# Exploring replacements in a CueR minibinder

The target is the HTH-type transcriptional regulator CueR from Gammaproteobacteria.

Target sequence: MAKQTYSISDLANELDITTRAIRFYEEQGMLTPTRRGQERIYSGKDRVALKLILRGKRIGFSLAECKTLIELYDPKAGNQKQLNIMLQMIAERRQQLEQQLLDIQQMQLELDTAEERCRTALENTLAKQAAS

Starting binder sequence: NITLEQLWELMGEYFDQLDAVVAEFRRKLREAKHHGRPGSIEDALEAIRQMIPIHERFMAKLRAGGVGEALLALFDLEFKQDVKNVIEEWRASQ

This is the structural model for those sequences.
Amino acid sequence: MAKQTYSISDLANELDITTRAIRFYEEQGMLTPTRRGQERIYSGKDRVALKLILRGKRIGFSLAECKTLIELYDPKAGNQKQLNIMLQMIAERRQQLEQQLLDIQQMQLELDTAEERCRTALENTLAKQAAS
Amino acid sequence: NITLEQLWELMGEYFDQLDAVVAEFRRKLREAKHHGRPGSIEDALEAIRQMIPIHERFMAKLRAGGVGEALLALFDLEFKQDVKNVIEEWRASQ
Repeated sequence: MAKQTYSISDLANELDITTRAIRFYEEQGMLTPTRRGQERIYSGKDRVALKLILRGKRIGFSLAECKTLIELYDPKAGNQKQLNIMLQMIAERRQQLEQQLLDIQQMQLELDTAEERCRTALENTLAKQAAS
Repeated sequence: NITLEQLWELMGEYFDQLDAVVAEFRRKLREAKHHGRPGSIEDALEAIRQMIPIHERFMAKLRAGGVGEALLALFDLEFKQDVKNVIEEWRASQ
């Protein structure tokens, strides 16, 4: 298996993020590049970790939650306590998504009401124009 | 039980396989836009059809390797978001 390495530009271009974001994740301890002179060299694991971070953010996890998930993706570190923490995080995120769905449904009802008022006003305006 | 290195390798392969399907789908969307056409729903459905077995094989390997249900549930949640993103990108191309 080839051990692939990446420059910061390689990762930024592939993942469509800024080099500043990659450096920020490194500063947070989420990536562990080595150095070749002044150049940061990222591993295949760093590339996978970046993909995990972006996927976690997409489903609404905070940066701190993404860091916790990266730490918990270790099978040896995934003891029962850590797995229970992960289960709790997933349950909380699922509940938040369910609440967001309910909020969207309420907004749809409000839009339906606003639409009906607009249609009634338009009908009244057209009726007045025809009567004149 | 799989080792840490095996888990990260499987994740990398899985992400790469999904990204390849999505990249081809995005290429088709760009081609449609270049010709002044909306994105094809059939292209989106084809991408999803290719993504499903990639995900199922990944999950099967993780289960066989002794990965716990919490981590499996997380990958399922992330996969549902991957599918939703394909649909959203198709809608945005209309």

Every structure and outcome here reflects a computed view of the interface, not a laboratory measurement.

## Histidine in place of Asp19

Q: With histidine in place of the binder's Asp19, would you expect stronger or weaker binding?

A: Much weaker, by prediction. Asp19, in the first helix, forms a salt bridge with target Lys51, whereas this candidate cannot be placed confidently. Losing the negative charge is a likely cause. The starting design remains the reference, the best design so far, on which each candidate is built.

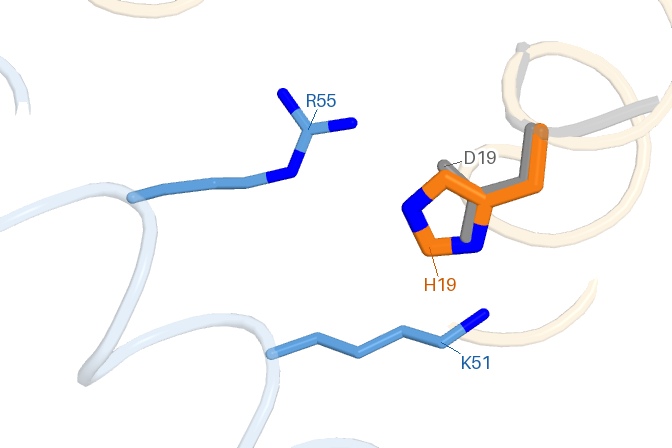
Histidine (orange) in place of Asp19 (gray), overlaid on the reference pose, with target Lys51 and Arg55 (blue). These views use one predicted model apiece and draw its polar contacts as dashes; only those that persist from model to model count as bonds in the text.

## Aspartate in place of Phe15

Q: Is the candidate with aspartate in place of Phe15 predicted to bind better than the reference, worse, or the same?

A: Worse. The first-helix ring rests against target Val48, Lys51, Leu52 and Arg55. Aspartate yields no reliable arrangement, probably because a short, charged group cannot cover their hydrocarbon surfaces. Phe15 stays.

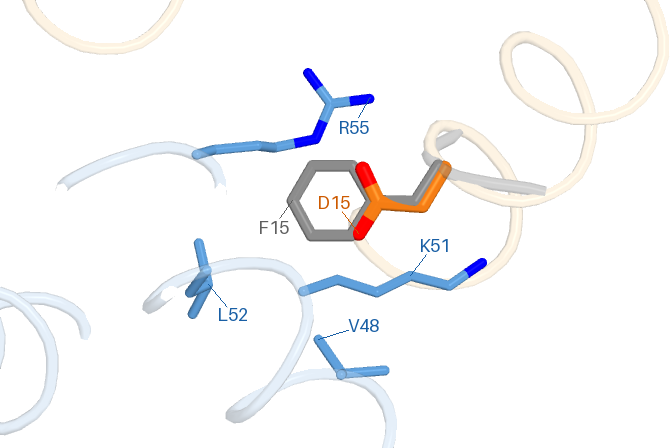
Aspartate in place of Phe15, overlaid on the reference pose, with target Val48, Lys51, Leu52 and Arg55.

## Tyrosine, aspartate and glycine in place of Phe75, Glu78 and Gln81

Q: Can tyrosine in place of Phe75, aspartate in place of Glu78 and glycine in place of Gln81 together be regarded as beneficial for predicted binding?

A: Yes, and this candidate becomes the reference. In the third helix, Glu78 only grazes target Arg55, Gly56 and Ile59, while Asp78 lies against Arg55 and forms a salt bridge. Gly81 gives up packing against target Arg58 and Ile59, and position 75 trades a faint contact with target Tyr73 for one with Ile70.

The binder shifts, bringing its N-terminal end against target Ile70, Tyr73 and Pro75. The salt bridge may help, but no single replacement can be credited.

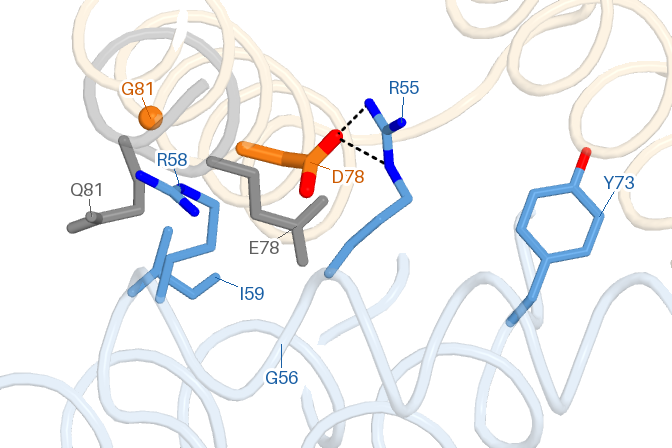
Aspartate and glycine in place of Glu78 and Gln81, with target Arg55, Gly56, Arg58, Ile59 and Tyr73.

## Phenylalanine in place of Leu74

Q: Gain, loss or no change in predicted binding from phenylalanine in place of Leu74?

A: Gain. From the third helix, leucine reaches target Phe61 and Leu69. Phenylalanine adds Leu52, Gly56 and Ile59, suggesting that it fills this nonpolar patch more completely. The binder moves again and loses its recent N-terminal contacts. Phe74 is carried forward.

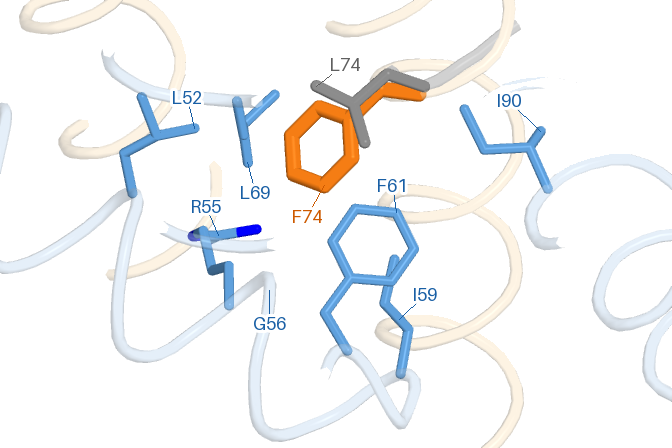
Phenylalanine in place of Leu74, with the old binder overlaid on the new pose, near target Leu52, Ile59, Phe61 and Leu69.

## Serine in place of Asp19

Q: Suppose serine stood in place of Asp19. Would the design be a poorer binder?

A: Yes, far poorer in the prediction. Asp19 now pairs with both Lys51 and Arg55 of the target, while serine holds no lasting contact. As with histidine, polarity seems no substitute for negative charge. Asp19 stays.

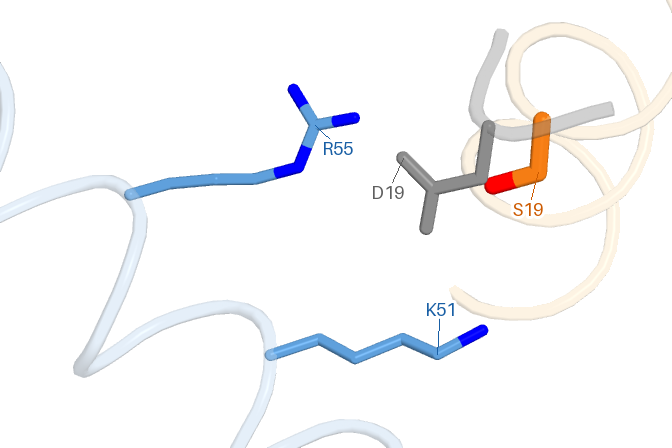
Serine in place of Asp19, with target Lys51 and Arg55.

## Lysine in place of Leu45

Q: With lysine in place of Leu45, would you expect a stronger or weaker binder?

A: Weaker, as modelled. This second-helix position exchanges packing against target Gln108 for a salt bridge with Glu115. Other contacts form nearby, but binder Asp76 loses its bridge to target Arg94, and binder Leu77 leaves target Ile90 and Arg93. The trade appears unfavorable, and Leu45 stays.

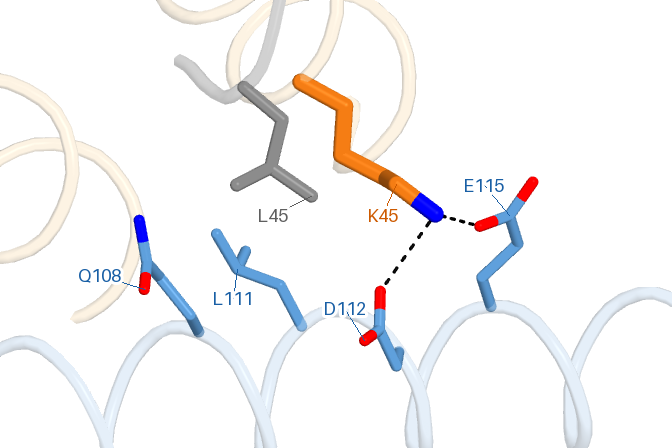
Lysine in place of Leu45, with target Gln108, Leu111, Asp112 and Glu115.

## Isoleucine in place of Leu7

Q: Is predicted binding better, worse or the same with isoleucine in place of Leu7?

A: Worse. Both side chains meet target Tyr73 from the first helix, so the contacts do not explain the difference. The reference keeps leucine.

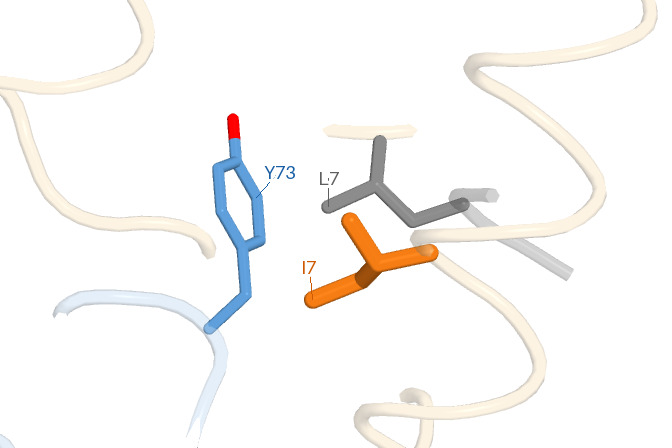
Isoleucine in place of Leu7, with target Tyr73.

## Asparagine in place of Gly12

Q: Can asparagine in place of Gly12 be regarded as beneficial for engaging the target?

A: No, it is predicted to be highly detrimental. Gly12, in the first helix, only brushes target Val48. Asparagine presses against it and hydrogen-bonds to target Arg47, but binder Trp8 loses target Ala49, and binder Asp19 loses its bridge to Arg55. Glycine may let the helix sit closer, and it stays.

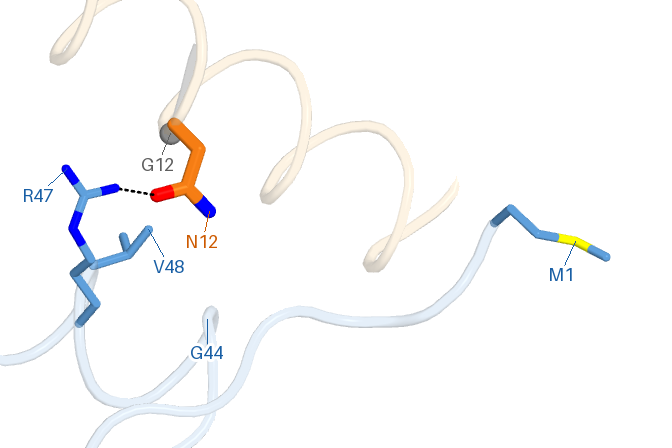
Asparagine in place of Gly12, with target Met1, Gly44, Arg47 and Val48.

## Arginine in place of Leu18

Q: Gain, loss or no change in computed binding from arginine in place of Leu18?

A: A large loss. Leucine skims target Arg55 from the first helix. Arginine brings positive charge close to target Arg55 and Arg58, so repulsion is a plausible cause. The replacement is dropped.

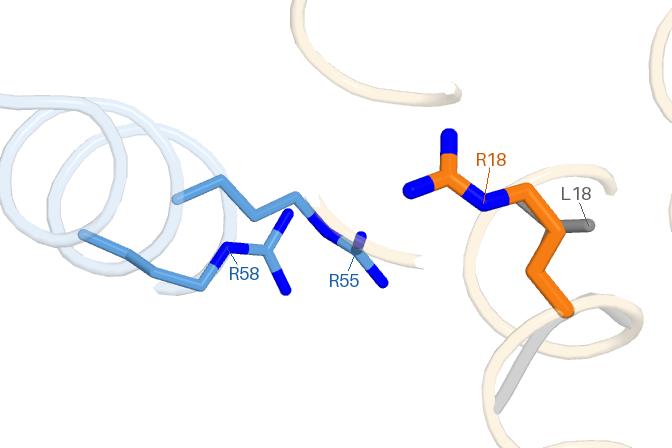
Arginine in place of Leu18, with target Arg55 and Arg58.

## Tyrosine, tryptophan and glutamate in place of Met11, Phe74 and Leu77

Q: Suppose the binder had tyrosine in place of Met11, tryptophan in place of Phe74 and glutamate in place of Leu77. Would it bind more poorly?

A: Yes, far more poorly, by prediction. In the reference, Met11 meets target Val48, Leu52 and Tyr73, Phe74 fills its nonpolar patch, and Leu77's target partners include Ile59, Ile90 and Leu97. The candidate has no dependable placement and is set aside. Extra bulk or buried charge could be responsible, but the effects cannot be separated.

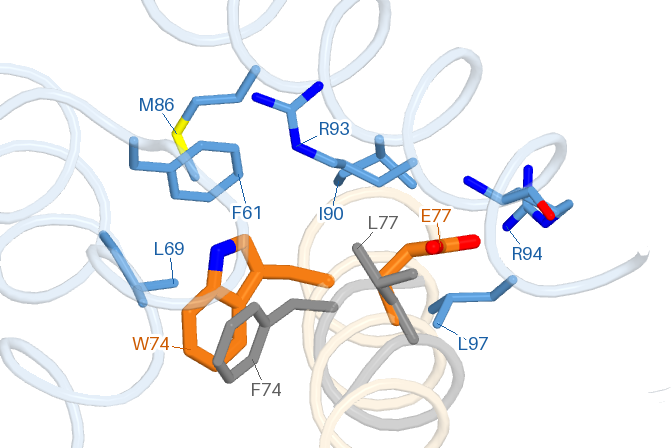
Tryptophan and glutamate in place of Phe74 and Leu77, with target Phe61, Leu69, Ile90, Arg93, Arg94 and Leu97.

## Tryptophan in place of Gly81

Q: With tryptophan in place of Gly81, would you call the predicted binding stronger or weaker?

A: Neither; it is comparable. Glycine lies at the fringe of target Arg58 and Leu97. Tryptophan packs against both and Ile59, while binder Lys80 loses target Leu101. More contact brings no evident advantage here, so Gly81 stays.

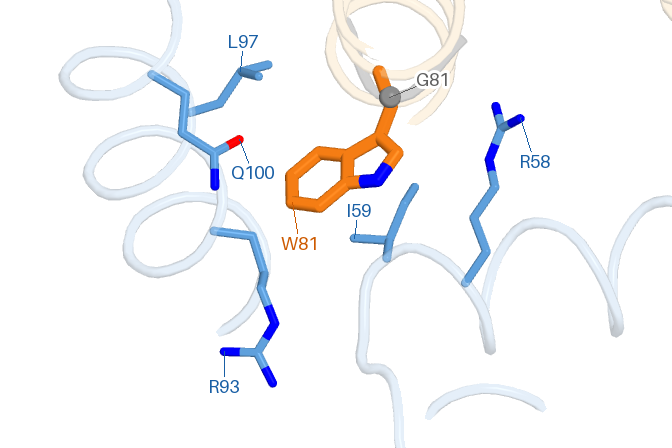
Tryptophan in place of Gly81, with target Arg58, Ile59, Arg93, Leu97 and Gln100.

## Tyrosine in place of Ile87

Q: Is the candidate with tyrosine in place of Ile87 better, worse or the same in modelled binding?

A: About the same. Late in the third helix, isoleucine touches target Ile104, whereas tyrosine meets Asp103 and Met107. Target Arg94 loses both a salt bridge and a like-charge neighbor on the binder, changes that may offset each other. The reference is unchanged.

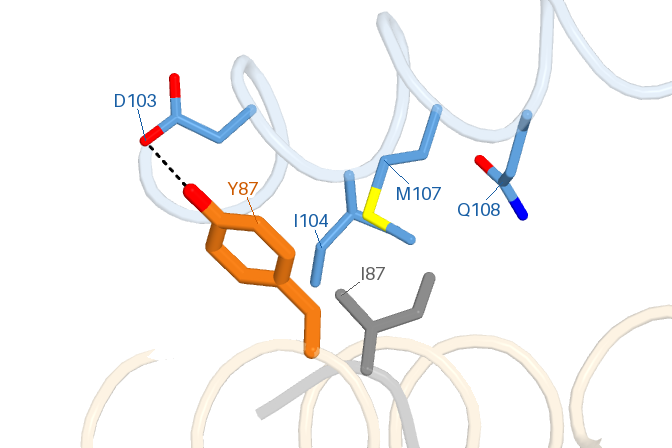
Tyrosine in place of Ile87, with target Asp103, Ile104, Met107 and Gln108.

## Proline in place of Asn1

Q: Can proline in place of Asn1 be regarded as beneficial for predicted binding?

A: Yes, it is beneficial. Asn1, in the N-terminal loop, has no consistent partner, while proline rests on target Pro75. The binder shifts so that its Ile2 makes a backbone hydrogen bond to target Tyr73, and its Leu4 and Trp8 meet target Ile70 and Leu52, respectively. Some other contacts of binder Trp8 and Met11 disappear. The rigid, nonpolar ring may steady this end, and Pro1 joins the reference.

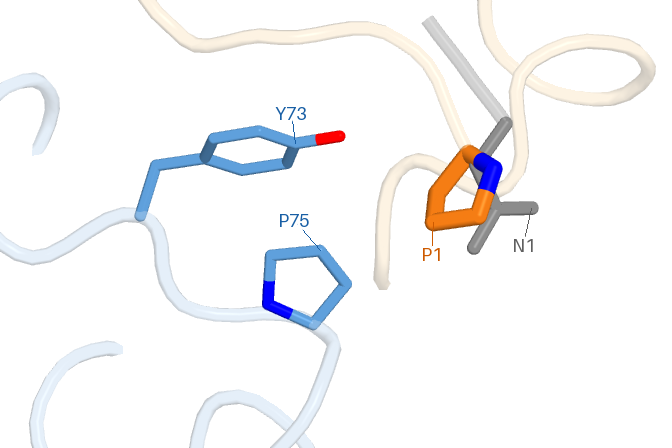
Proline in place of Asn1, with the old binder overlaid on the new pose, near target Tyr73 and Pro75.

## Tryptophan in place of Asp82

Q: Gain, loss or no change in expected binding from tryptophan in place of Asp82?

A: A large loss. This third-helix aspartate forms salt bridges with target Arg55 and Arg58, whereas tryptophan merely leans on Arg55. Binder Asp78 also loses its bonds to Arg58. Packing apparently cannot replace this charge network, so Asp82 stays.

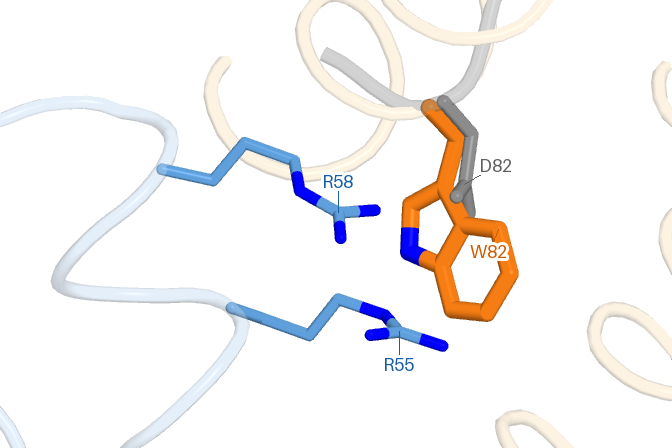
Tryptophan in place of Asp82, with target Arg55 and Arg58.

## Glutamate in place of Phe15

Q: Suppose glutamate stood in place of Phe15. Would predicted binding be poorer?

A: Yes, much poorer. Without the ring against target Val48, Lys51, Leu52 and Arg55, no trustworthy pose emerges. Both acidic replacements suggest that this spot needs nonpolar bulk despite the positive charges nearby. Phe15 is retained.

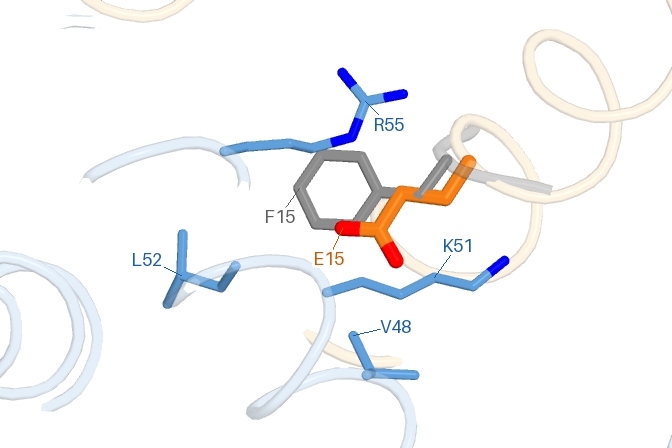
Glutamate in place of Phe15, overlaid on the reference pose, with target Val48, Lys51, Leu52 and Arg55.

## Serine in place of Ala70

Q: With serine in place of Ala70, would you expect a stronger or weaker binder?

A: Weaker, as computed. This third-helix alanine nestles against target Gln82, Leu83 and Met86. Serine meets target Leu87 instead, and binder Leu71, Phe74 and Leu77 lose some contacts, although others form. A hydroxyl may suit this largely nonpolar surface less well. Ala70 stays.

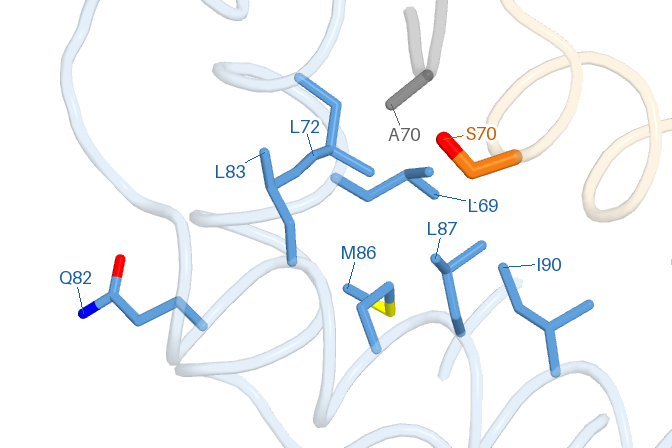
Serine in place of Ala70, with target Gln82, Leu83, Met86 and Leu87.

## Tryptophan in place of Thr3

Q: Is predicted binding better, worse or the same with tryptophan in place of Thr3?

A: Far worse. The loop threonine only grazes target Tyr73, and tryptophan finds no stable partner. The binder shifts, losing the links from its Pro1, Ile2 and Leu4 to target Pro75, Tyr73 and Ile70, while making others. The bulky ring probably unsettles the N-terminal end, and Thr3 stays.

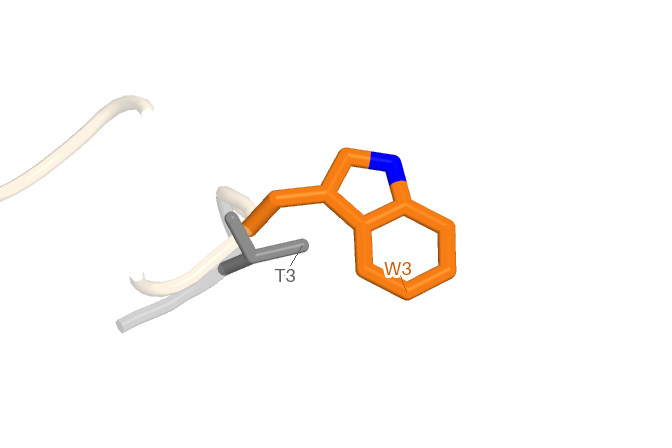
Tryptophan in place of Thr3, with the old binder overlaid on the new pose and no target residue near enough to draw.

## Valine, methionine and glycine in place of Ile2, Phe74 and Leu77

Q: Can valine in place of Ile2, methionine in place of Phe74 and glycine in place of Leu77 together be regarded as beneficial?

A: No, they are predicted to be very detrimental. In the reference, Ile2 makes its backbone bond to target Tyr73, while Phe74 and Leu77 cover the patch around target Phe61. The candidate cannot be positioned with confidence and is dropped. Lost packing or a helix loosened by glycine could contribute, but no replacement can be singled out.

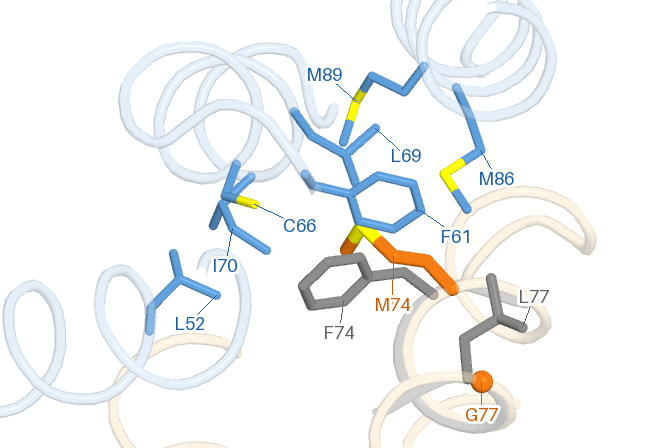
Methionine and glycine in place of Phe74 and Leu77, overlaid on the reference pose, with target Leu52, Phe61, Cys66, Leu69 and Met86.

## What CueR wants from a binder

The best design overall is the candidate that introduces Pro1, which also carries Phe74, Tyr75, Asp78 and Gly81. Its predicted binding is far better than the starting design's, and its interface is modelled with confidence.

Final binder sequence: PITLEQLWELMGEYFDQLDAVVAEFRRKLREAKHHGRPGSIEDALEAIRQMIPIHERFMAKLRAGGVGEALLAFYDLDFKGDVKNVIEEWRASQ

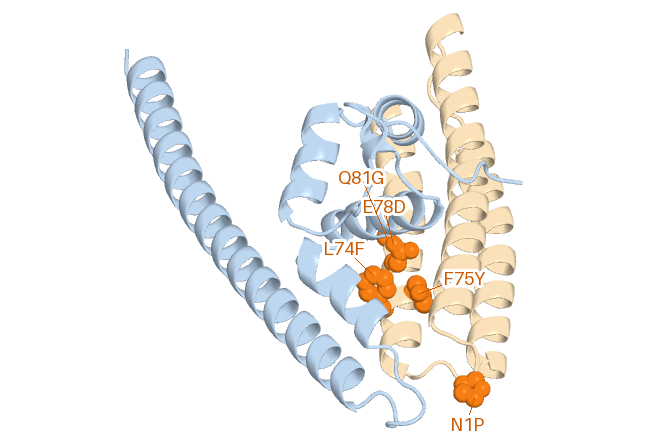
The whole final complex, with the target pale blue, the binder pale orange and side chains that differ from the start as orange spheres.

The predictions favor a nonpolar core. Binder Trp8 and Phe15 cover target Val48 and Leu52, while aromatic Phe74 meets target Leu52, Phe61, Cys66, Leu69 and Met86. Binder Met11, Ala70, Leu71 and Leu77 extend this packing.

Beside the core, they favor negative charge. Binder Asp16, Asp19, Asp78 and Asp82 pair with the target's basic patch of Arg47, Lys51, Arg55 and Arg58. At the N-terminus they favor proline, with binder Pro1, Ile2 and Leu4 lying along target Pro75, Tyr73 and Ile70. Some of these roles, including those of Trp8 and Asp16, rest on modelled contacts alone.

On the binder, the predictions argue against removing the acids at 19 or 82, putting an acid at 15 or arginine at 18, and enlarging Gly12 to asparagine or Thr3 to tryptophan. Even isoleucine at 7 and serine at 70 carry a cost. New contacts alone, as at 45, 81 and 87, bring no predicted gain, so each replacement is best judged by what it displaces as well as what it adds.